# Mutating a nanobody against a SUI1 domain-containing protein

The target is a SUI1 domain-containing protein from a Thermoplasmata archaeon.

Target sequence: MSPDEFDEILSALDRETARIRVRAEPRRYNKPATVISGFPPGVDLAETTRALKNRLATGGSVVDGEVYLQGDHRARIREELARLGFDPETIEISDAALPKRGRRG

Starting nanobody, numbered sequentially along the chain: QVQLVESGGGLVQAGDSLRLSCAASGLTFDLPIMGWFRQAPGREREFVASITRVGFTGYGTDSVKGRFAISRDNAKNTMYLQMNSLKPEDTAVYYCAAGEYEDGEYSLDYWGQGTQVTVSS

Predicted complex (target, then binder):
């Protein structure tokens, strides 16, 4: 396969409207979740979620057009979204620290 | 390893439609990108259309984009190319191709044998 043919395929993909945003949120029992939002119309969110759950060995679901994954996967999510065909340069990942919560007992 | 088999080609008249299929089989079905290429006699292979596993699509020229539509059914590991308003210049062997994603890079490692589309005036 010629590198030029591969570049032609990628440059032709209509990904320009994607503004994928990734953040982590605290959940019950101080367990984080990764939330992915900004999906353009026509993206198969069910397939996206299934593939991410499999690759990251975690649970997750689609809620109101957003993908929720158990755990903080911000370190790997850019590469895994790129594997699915999202343009990694259009992905914005929040690096905000998760709040720590102490619990007695 | 992945095997790709095209079907749906044939002889049609200008203005007709055809739907090409590309069935993928083998040990690995994680095909993040698939596409169609075509080659007419004496010409270089030409990119026609591509589609990612999650549904992003791309087309090689404006003429194709307005007449052809690529789709895929991940449950069946099958990609389709709906070709409408066919013209004699669409005459070619159509090849499906598929790629894997490894080490941060895509590659188009798998190619079908091709299916002939002939459009008469």
């Amino acid at each position: 396969m010629s590198p030029d043919e591969f570049d032609e395929i990628l440059s032709a993909l209509d990904r320009e409207t994607a503004r994928i945003r990734v953040r982590a949120e605290p959940r019950r029992y101080n367990k984080p979740a990764t939330v992915i939002s900004g999906f353009p119309p026509g993206v198969d969110l069910a397939e996206t979620t299934r593939a991410l759950k499999n690759r990251l060995a975690t649970g997750g679901s689609v809620v109101d057009g957003e993908v929720y994954l158990q755990g903080d996967h911000r370190a790997r999510i850019r590469e895994e979204l790129a594997r699915l065909g999202f343009d990694p340069e259009t992905i914005e990942i929040s690096d905000a620290a998760l709040p720590k919560r102490g619990r007695r007992g | 390893q992945v095997q790709l088999v095209e079907s749906g080609g044939g002889l049609v008249q200008a203005g007709d439609s055809l739907r090409l299929s590309c069935a993928a089989s083998g040990l690995t079905f994680d095909l993040p990108i698939m596409g169609w290429f075509r080659q007419a006699p004496g010409r270089e292979r030409e990119f026609v259309a591509s589609i990612t596993r999650v549904g992003f699509t791309g087309y090689g020229t404006d003429s194709v984009k307005g007449r052809f539509a690529i789709s895929r059914d991940n449950a069946k590991n099958t990609m389709y190319l709906q070709m409408n308003s066919l013209k004699p210049e669409d005459t070619a062997v159509y090849y499906c191709a598929a790629g894997e994603y490894e080490d941060g890079e895509y590659s188009l490692d798998y190619w079908g044998q091709g299916t002939q589309v002939t459009v008469s005036s």

All structures and mutation effects described here are computed predictions, not experimental measurements.

## F56A/T57S

In the nanobody's CDR2, Phe56 lies against target Arg15, Pro40, Val43, Gly85 and Phe86, while Thr57 shares a backbone hydrogen bond with target Asp14.

The variant ranks higher than the start and becomes the incumbent, the best design so far and the base for further mutations. Both smaller residues only graze the target. Nanobody Ile33 and Ser50 now reach target Leu13, and nanobody Arg53 gains a backbone hydrogen bond with target Leu84, although some other contacts are lost. Less bulk may let CDR2 settle better, but neither mutation can be credited alone.

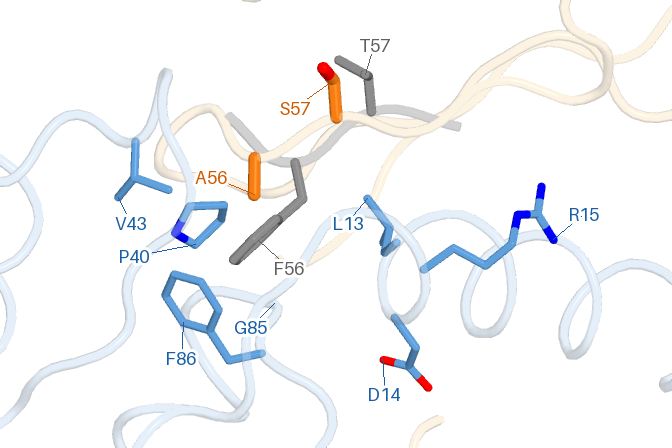
F56A/T57S near target Leu13, Arg15, Pro40, Val43 and Phe86, with old side chains gray, new ones orange and target residues blue. Only one of the repeated predictions is pictured each time, with dashes for its possible hydrogen bonds; the text counts only contacts that most of the models share.

## S50D/D109L

Ser50 in CDR2 rests on target Ile9 and Leu13, and Asp109 in CDR3 touches target Met1.

The predicted effect is strongly negative, and the incumbent stays. The complex can no longer be modelled reliably. Burying a carboxylate against two hydrophobic side chains is a plausible cause, though D109L may contribute.

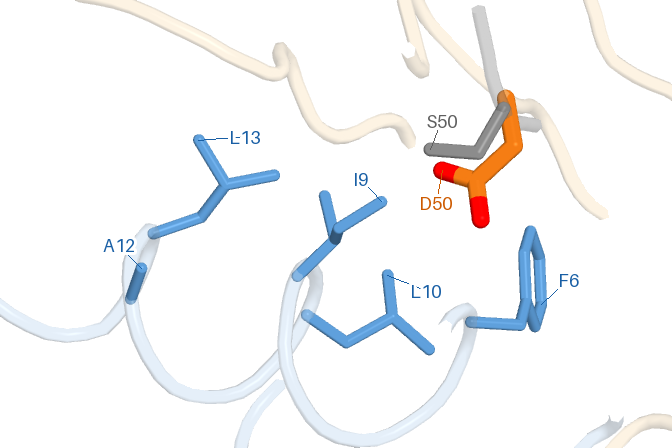
S50D beside target Ile9, Ala12 and Leu13.

## G55P

Gly55 in CDR2 makes only light contact with target Gly42 and Val43.

This variant ranks far lower, has no dependable binding geometry, and is dropped. Glycine permits backbone angles that proline forbids, so the mutation probably distorts the turn that holds neighboring Val54 against the target.

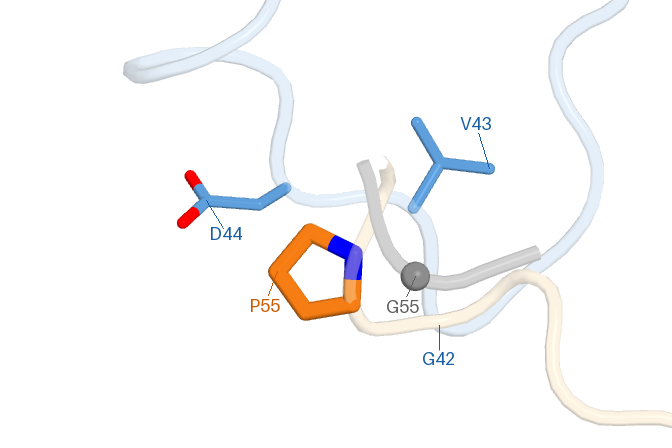
G55P, superimposed on the incumbent's pose, near target Gly42, Val43 and Asp44.

## A56D/S57E

In CDR2, Ala56 brushes target Leu13, Pro40, Val43 and Phe86, and Ser57 brushes target Leu13 and Glu16.

The modelled interface deteriorates sharply, so Ala56 and Ser57 remain. No convincing complex emerges. Two negative charges likely suit this hydrophobic patch and its acidic edge poorly, although their separate effects are unknown.

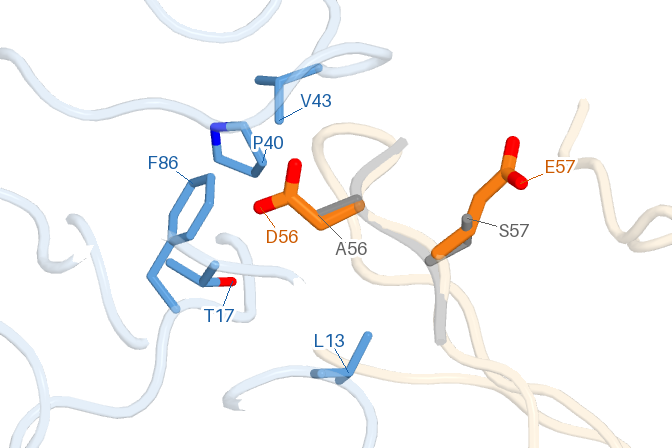
A56D/S57E, overlaid on the incumbent's pose, near target Leu13, Pro40, Val43 and Phe86.

## P32D/Y101W

Pro32 in CDR1 leans on target Arg83, while Tyr101 in CDR3 covers target Ala82 and Arg83.

The pair ranks far below the incumbent and is discarded. Trp101 keeps the tyrosine's partners, but Asp32 forms no lasting contact, despite the nearby arginine. Nanobody Ile33 and Ser50 also lose target Leu13. Removing the rigid proline may loosen CDR1, or the larger ring may displace its neighbors.

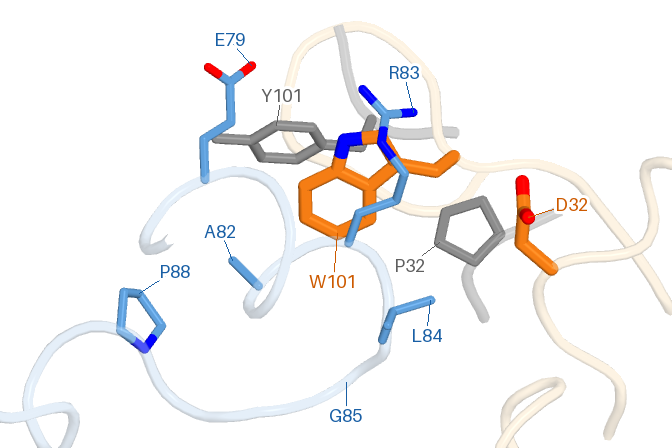
P32D/Y101W near target Glu79, Ala82 and Arg83.

## T52Y/G99A

Thr52 in CDR2 contacts target Leu13 and Gly85, and Gly99 in CDR3 just reaches target Phe6.

The predicted effect is negative, and the incumbent is retained. Both new residues keep the same partners, but nanobody Tyr106 loses target Leu10 and Ala82. Added bulk at either position could be nudging CDR3 out of place.

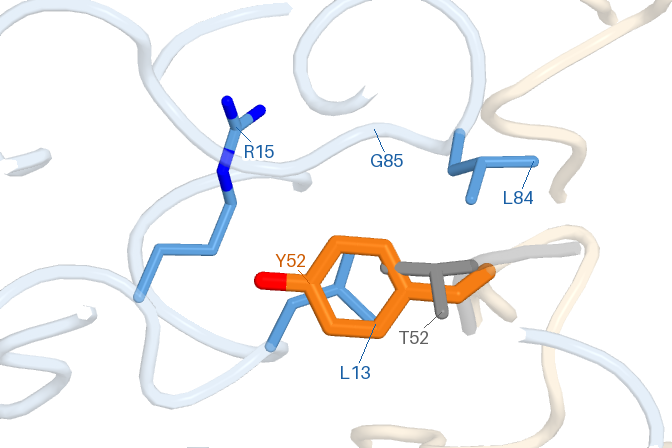
T52Y near target Leu13, Leu84 and Gly85.

## Y101E

Here Tyr101, the CDR3 ring over target Ala82 and Arg83, is mutated alone.

The variant ranks far lower and is set aside. Its placement on the target becomes uncertain. Glutamate could in principle pair with Arg83, but it gives up the ring's broad surface and brings a like charge toward target Glu79, both likely costs.

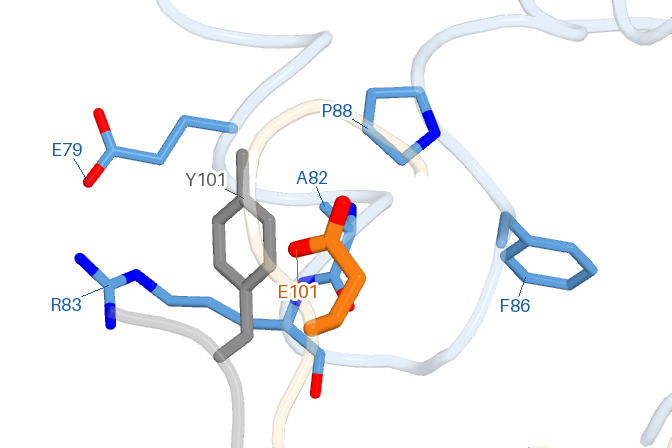
Y101E, placed on the incumbent's pose, beside target Glu79, Ala82 and Arg83.

## G99A

Gly99, with its marginal contact to target Phe6, now receives a methyl group without any accompanying mutation.

The modelled interface improves greatly, making this the new incumbent. Ala99 has no persistent target contact, so contacts do not explain the gain. Alanine may restrict CDR3 to a favorable shape. The result also points to Tyr52 as the liability in T52Y/G99A.

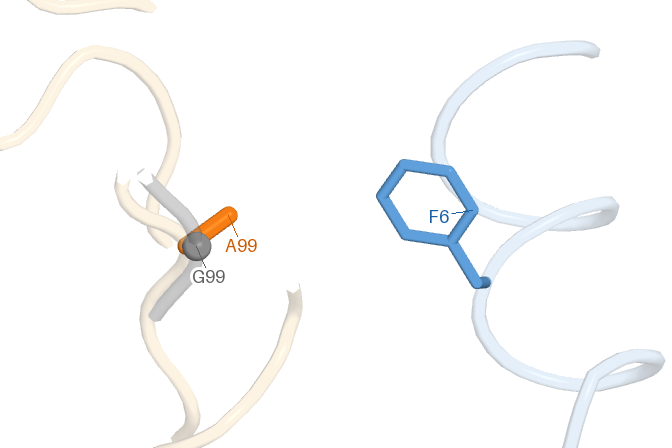
G99A near target Phe6.

## V54L/Y101F

Val54 in CDR2 nestles among target Val43, Thr48, Leu84 and Phe86, with a backbone hydrogen bond to target Asp44. Nanobody Tyr101 lies along target Glu79, Ala82 and Arg83.

Although both mutations are conservative, the predicted effect is strongly negative, and neither is kept. Phe101 preserves the ring contacts. Leu54 retains the Asp44 bond but trades Val43 for target Glu47, and nanobody Arg53 loses its backbone bond to Leu84. The longer leucine may lift CDR2, though the missing tyrosine hydroxyl could also matter.

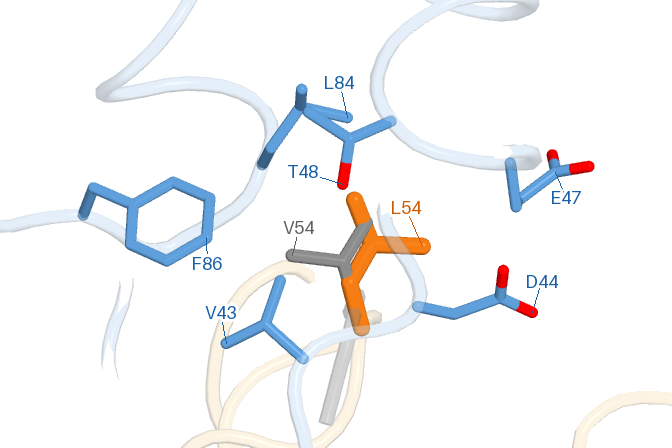
V54L among target Val43, Asp44, Glu47, Thr48, Leu84 and Phe86.

## D30E

Asp30 in CDR1 makes glancing contact with target Arg83.

The ranking is essentially unchanged, so the incumbent keeps Asp30. Glu30 finds no stable partner, suggesting that this position is peripheral.

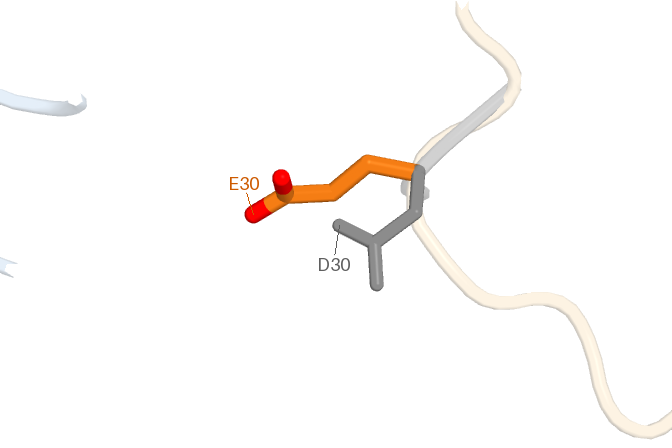
D30E, with no target residue close enough to be drawn.

## I33R/L108N

Ile33 in CDR1 sits against target Leu13 and Gly85. Leu108 in CDR3 meets target Met1, Phe6 and Ile9.

The modelled interface deteriorates severely, and both mutations are rejected. Arg33 forms a salt bridge with target Asp14 and a hydrogen bond to the Gly85 backbone, but Asn108 disengages. The nanobody shifts, breaking the salt bridge between its framework Arg45 and target Glu5. The new polar bonds apparently cannot make up for the lost hydrophobic fit.

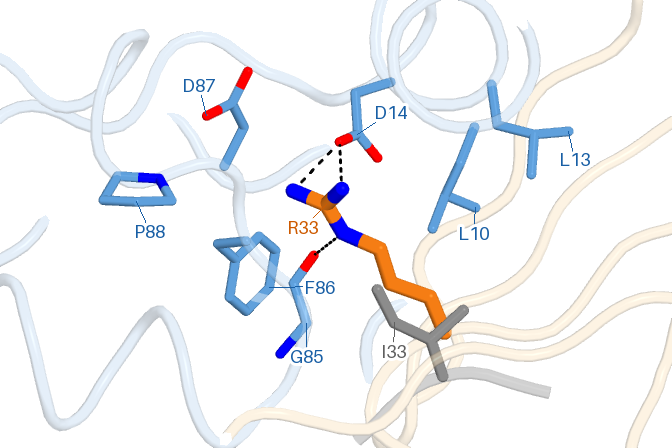
I33R near target Leu10, Leu13, Asp14 and Gly85.

## T52N/E105R

Thr52 in CDR2 touches target Leu13 and Gly85, whereas Glu105 in CDR3 has no consistent target partner.

This variant ranks higher and takes over as the incumbent. Asn52 lies against target Leu84 and Gly85 and hydrogen-bonds to the Gly85 backbone. A compact amide may suit this spot better than the tyrosine tried earlier. Arg105 remains unengaged, but its charge could complement the acidic target from a distance, so the credit cannot be divided.

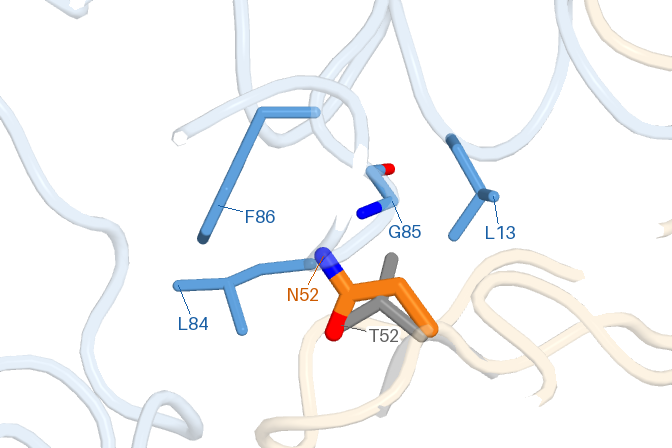
T52N beside target Leu13, Leu84, Gly85 and Phe86.

## V54N

In the incumbent, Val54 contacts target Val43, Glu47, Thr48 and Phe86, and its backbone bonds to target Asp44.

The predicted effect is negative, so valine stays. Asn54 keeps the backbone bond and adds a hydrogen bond to Thr48, but loses Val43 and Glu47. Nanobody Asn52 also moves from target Leu84 to Phe86. One hydrogen bond probably does not repay the cost of burying an amide in a largely nonpolar pocket.

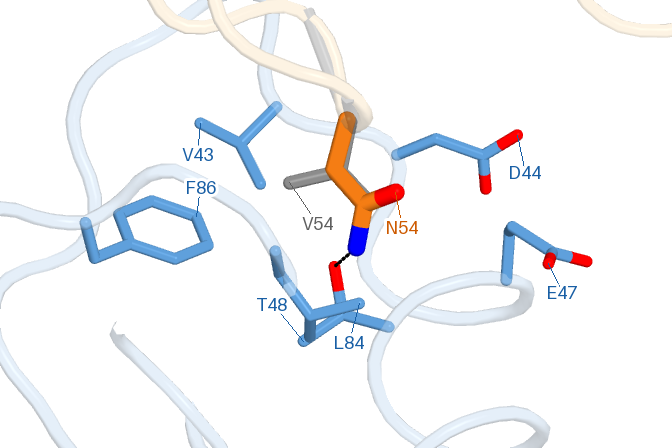
V54N among target Val43, Asp44, Glu47, Thr48 and Phe86.

## V54Y

The same nanobody valine, enclosed by target Val43, Glu47, Thr48 and Phe86, becomes an aromatic residue.

The variant ranks far lower and is not adopted. No trustworthy pose is found. Together with the leucine and asparagine variants, this suggests a pocket selective for both size and character, with too little room for a ring.

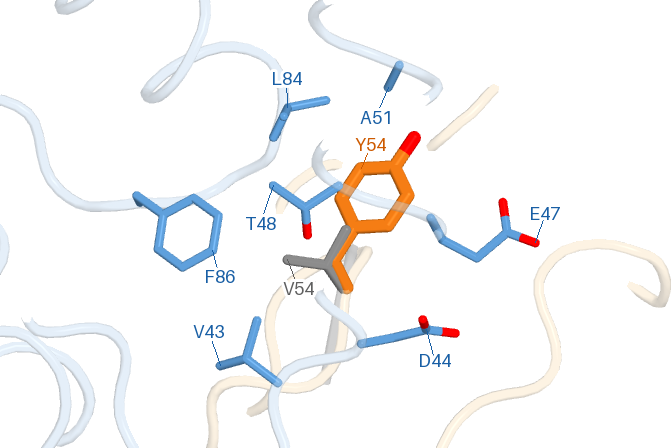
V54Y near target Val43, Glu47, Thr48, Leu84 and Phe86.

## G58E/Y106K

Gly58 in CDR2 skims target Ala12 and Leu13. Tyr106 in CDR3 fits among target Phe6, Leu10, Ala82, Gly85 and Pro88, hydrogen-bonding to the backbone of Ala82 and Phe86.

The modelled interface deteriorates drastically, and the incumbent stands. Lys106 leaves the pocket for target Asp4 and Asp7, forming a salt bridge with Asp4, while Glu58 only grazes target Thr17. The whole nanobody shifts. Losing the aromatic anchor is a likely cause, though G58E may share responsibility.

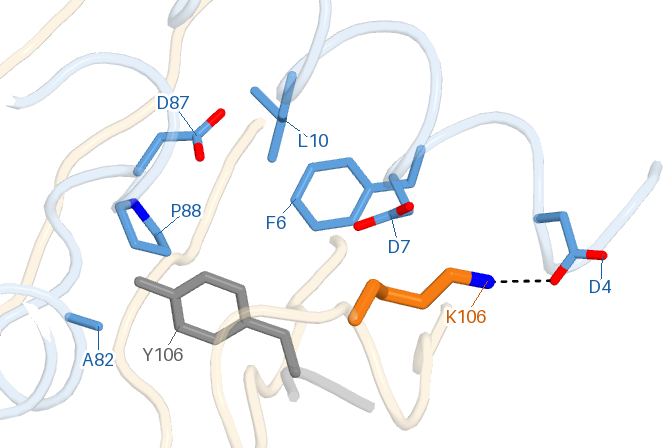
Y106K near target Asp4, Phe6, Asp7, Leu10 and Pro88.

## Y59F

Tyr59 in CDR2 hydrogen-bonds to target Arg15 through its own backbone.

The predicted effect is neutral, and Tyr59 is retained. Phe59 makes the same bond, as expected for an interaction that does not use the side chain.

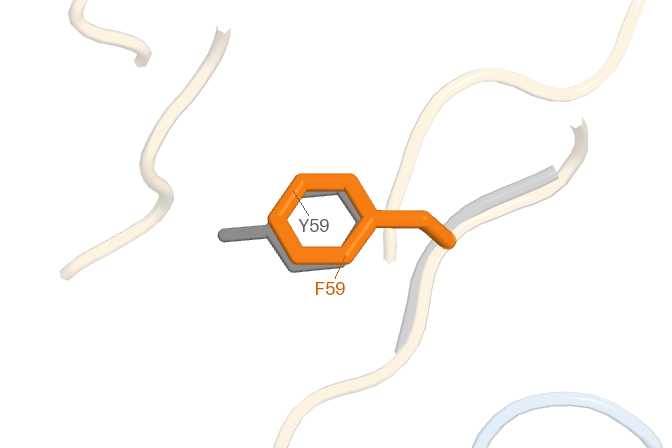
Y59F, with no target residue near enough to appear.

## Y106F

This mutation removes only the hydroxyl of nanobody Tyr106, which contacts target Phe6, Leu10, Ala82, Gly85 and Pro88 and bonds to the Ala82 and Phe86 backbone.

The variant ranks about level with the incumbent, which keeps its tyrosine. Phe106 preserves the packing without the hydrogen bonds, so the ring appears to supply most of this position's value.

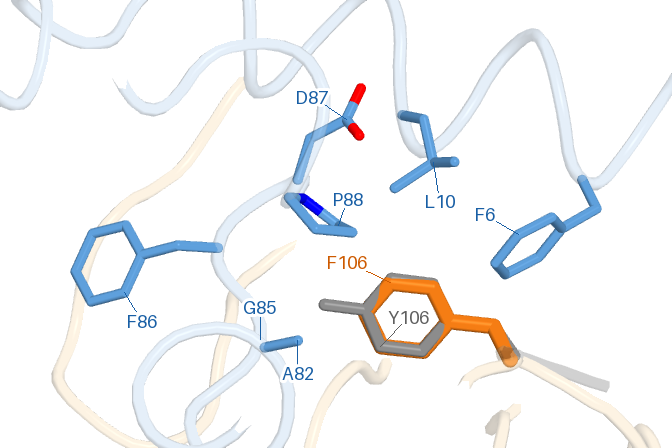
Y106F among target Phe6, Leu10, Ala82, Gly85 and Pro88.

## V54Q/Y101K

Nanobody Val54 occupies its pocket by target Val43, Glu47, Thr48 and Phe86, and nanobody Tyr101 spans target Glu79, Ala82 and Arg83.

The predicted effect is strongly negative, and the incumbent holds. The complex has no well-defined arrangement. Both mutations replace a closely fitting side chain with a flexible polar one, and either could be responsible.

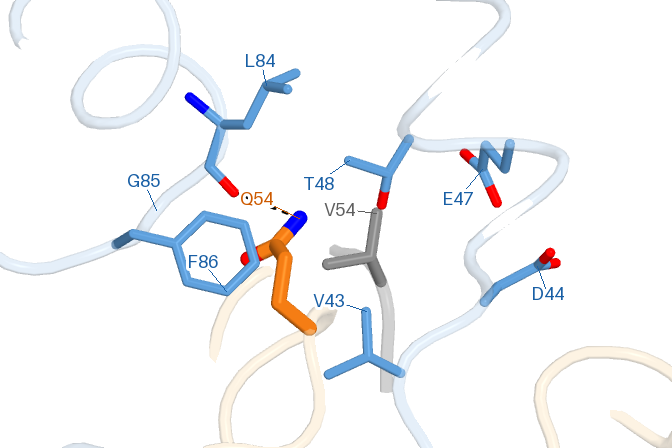
V54Q near target Val43, Asp44, Thr48, Leu84 and Phe86.

## The final design

The best design carries T52N/F56A/T57S/G99A/E105R. It ranks far higher than the start, and its interface is predicted with confidence.

Final sequence: QVQLVESGGGLVQAGDSLRLSCAASGLTFDLPIMGWFRQAPGREREFVASINRVGASGYGTDSVKGRFAISRDNAKNTMYLQMNSLKPEDTAVYYCAAAEYEDGRYSLDYWGQGTQVTVSS

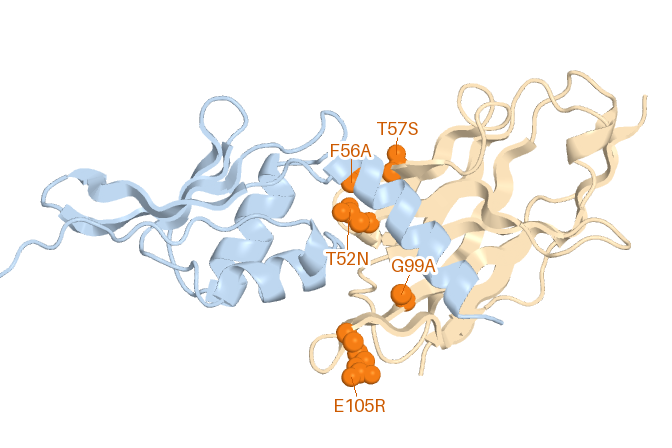
The final complex, with the target pale blue, the nanobody pale orange and side chains that differ from the start as orange spheres.

## What this target wants from a binder

The predictions favor hydrophobic cover for the target's helical face around Phe6, Ile9 and Leu13. Nanobody Ile33, Phe37, Phe47 and Leu108 supply it, with the small Ser50 alongside and Arg45 pairing with target Glu5 at the edge.

Elsewhere, nanobody position 54 is best served by the compact, nonpolar valine, near target Val43 and Phe86. Position 106 favors an aromatic ring between target Phe6, Leu10 and Pro88, with the hydroxyl optional. Tyrosine remains the best-supported choice at 101, over target Ala82 and Arg83.

Around these anchors, the models favor modest side chains on the nanobody: glycine at 55, alanine at 99 and, on the evidence of paired mutations, Asn52 with Arg105 and Ala56 with Ser57. They disfavor proline at 55, bulk at 52 or 54, and charges facing hydrophobic patches. In these variants, a new salt bridge or hydrogen bond does not compensate for giving up a well-fitted nonpolar contact.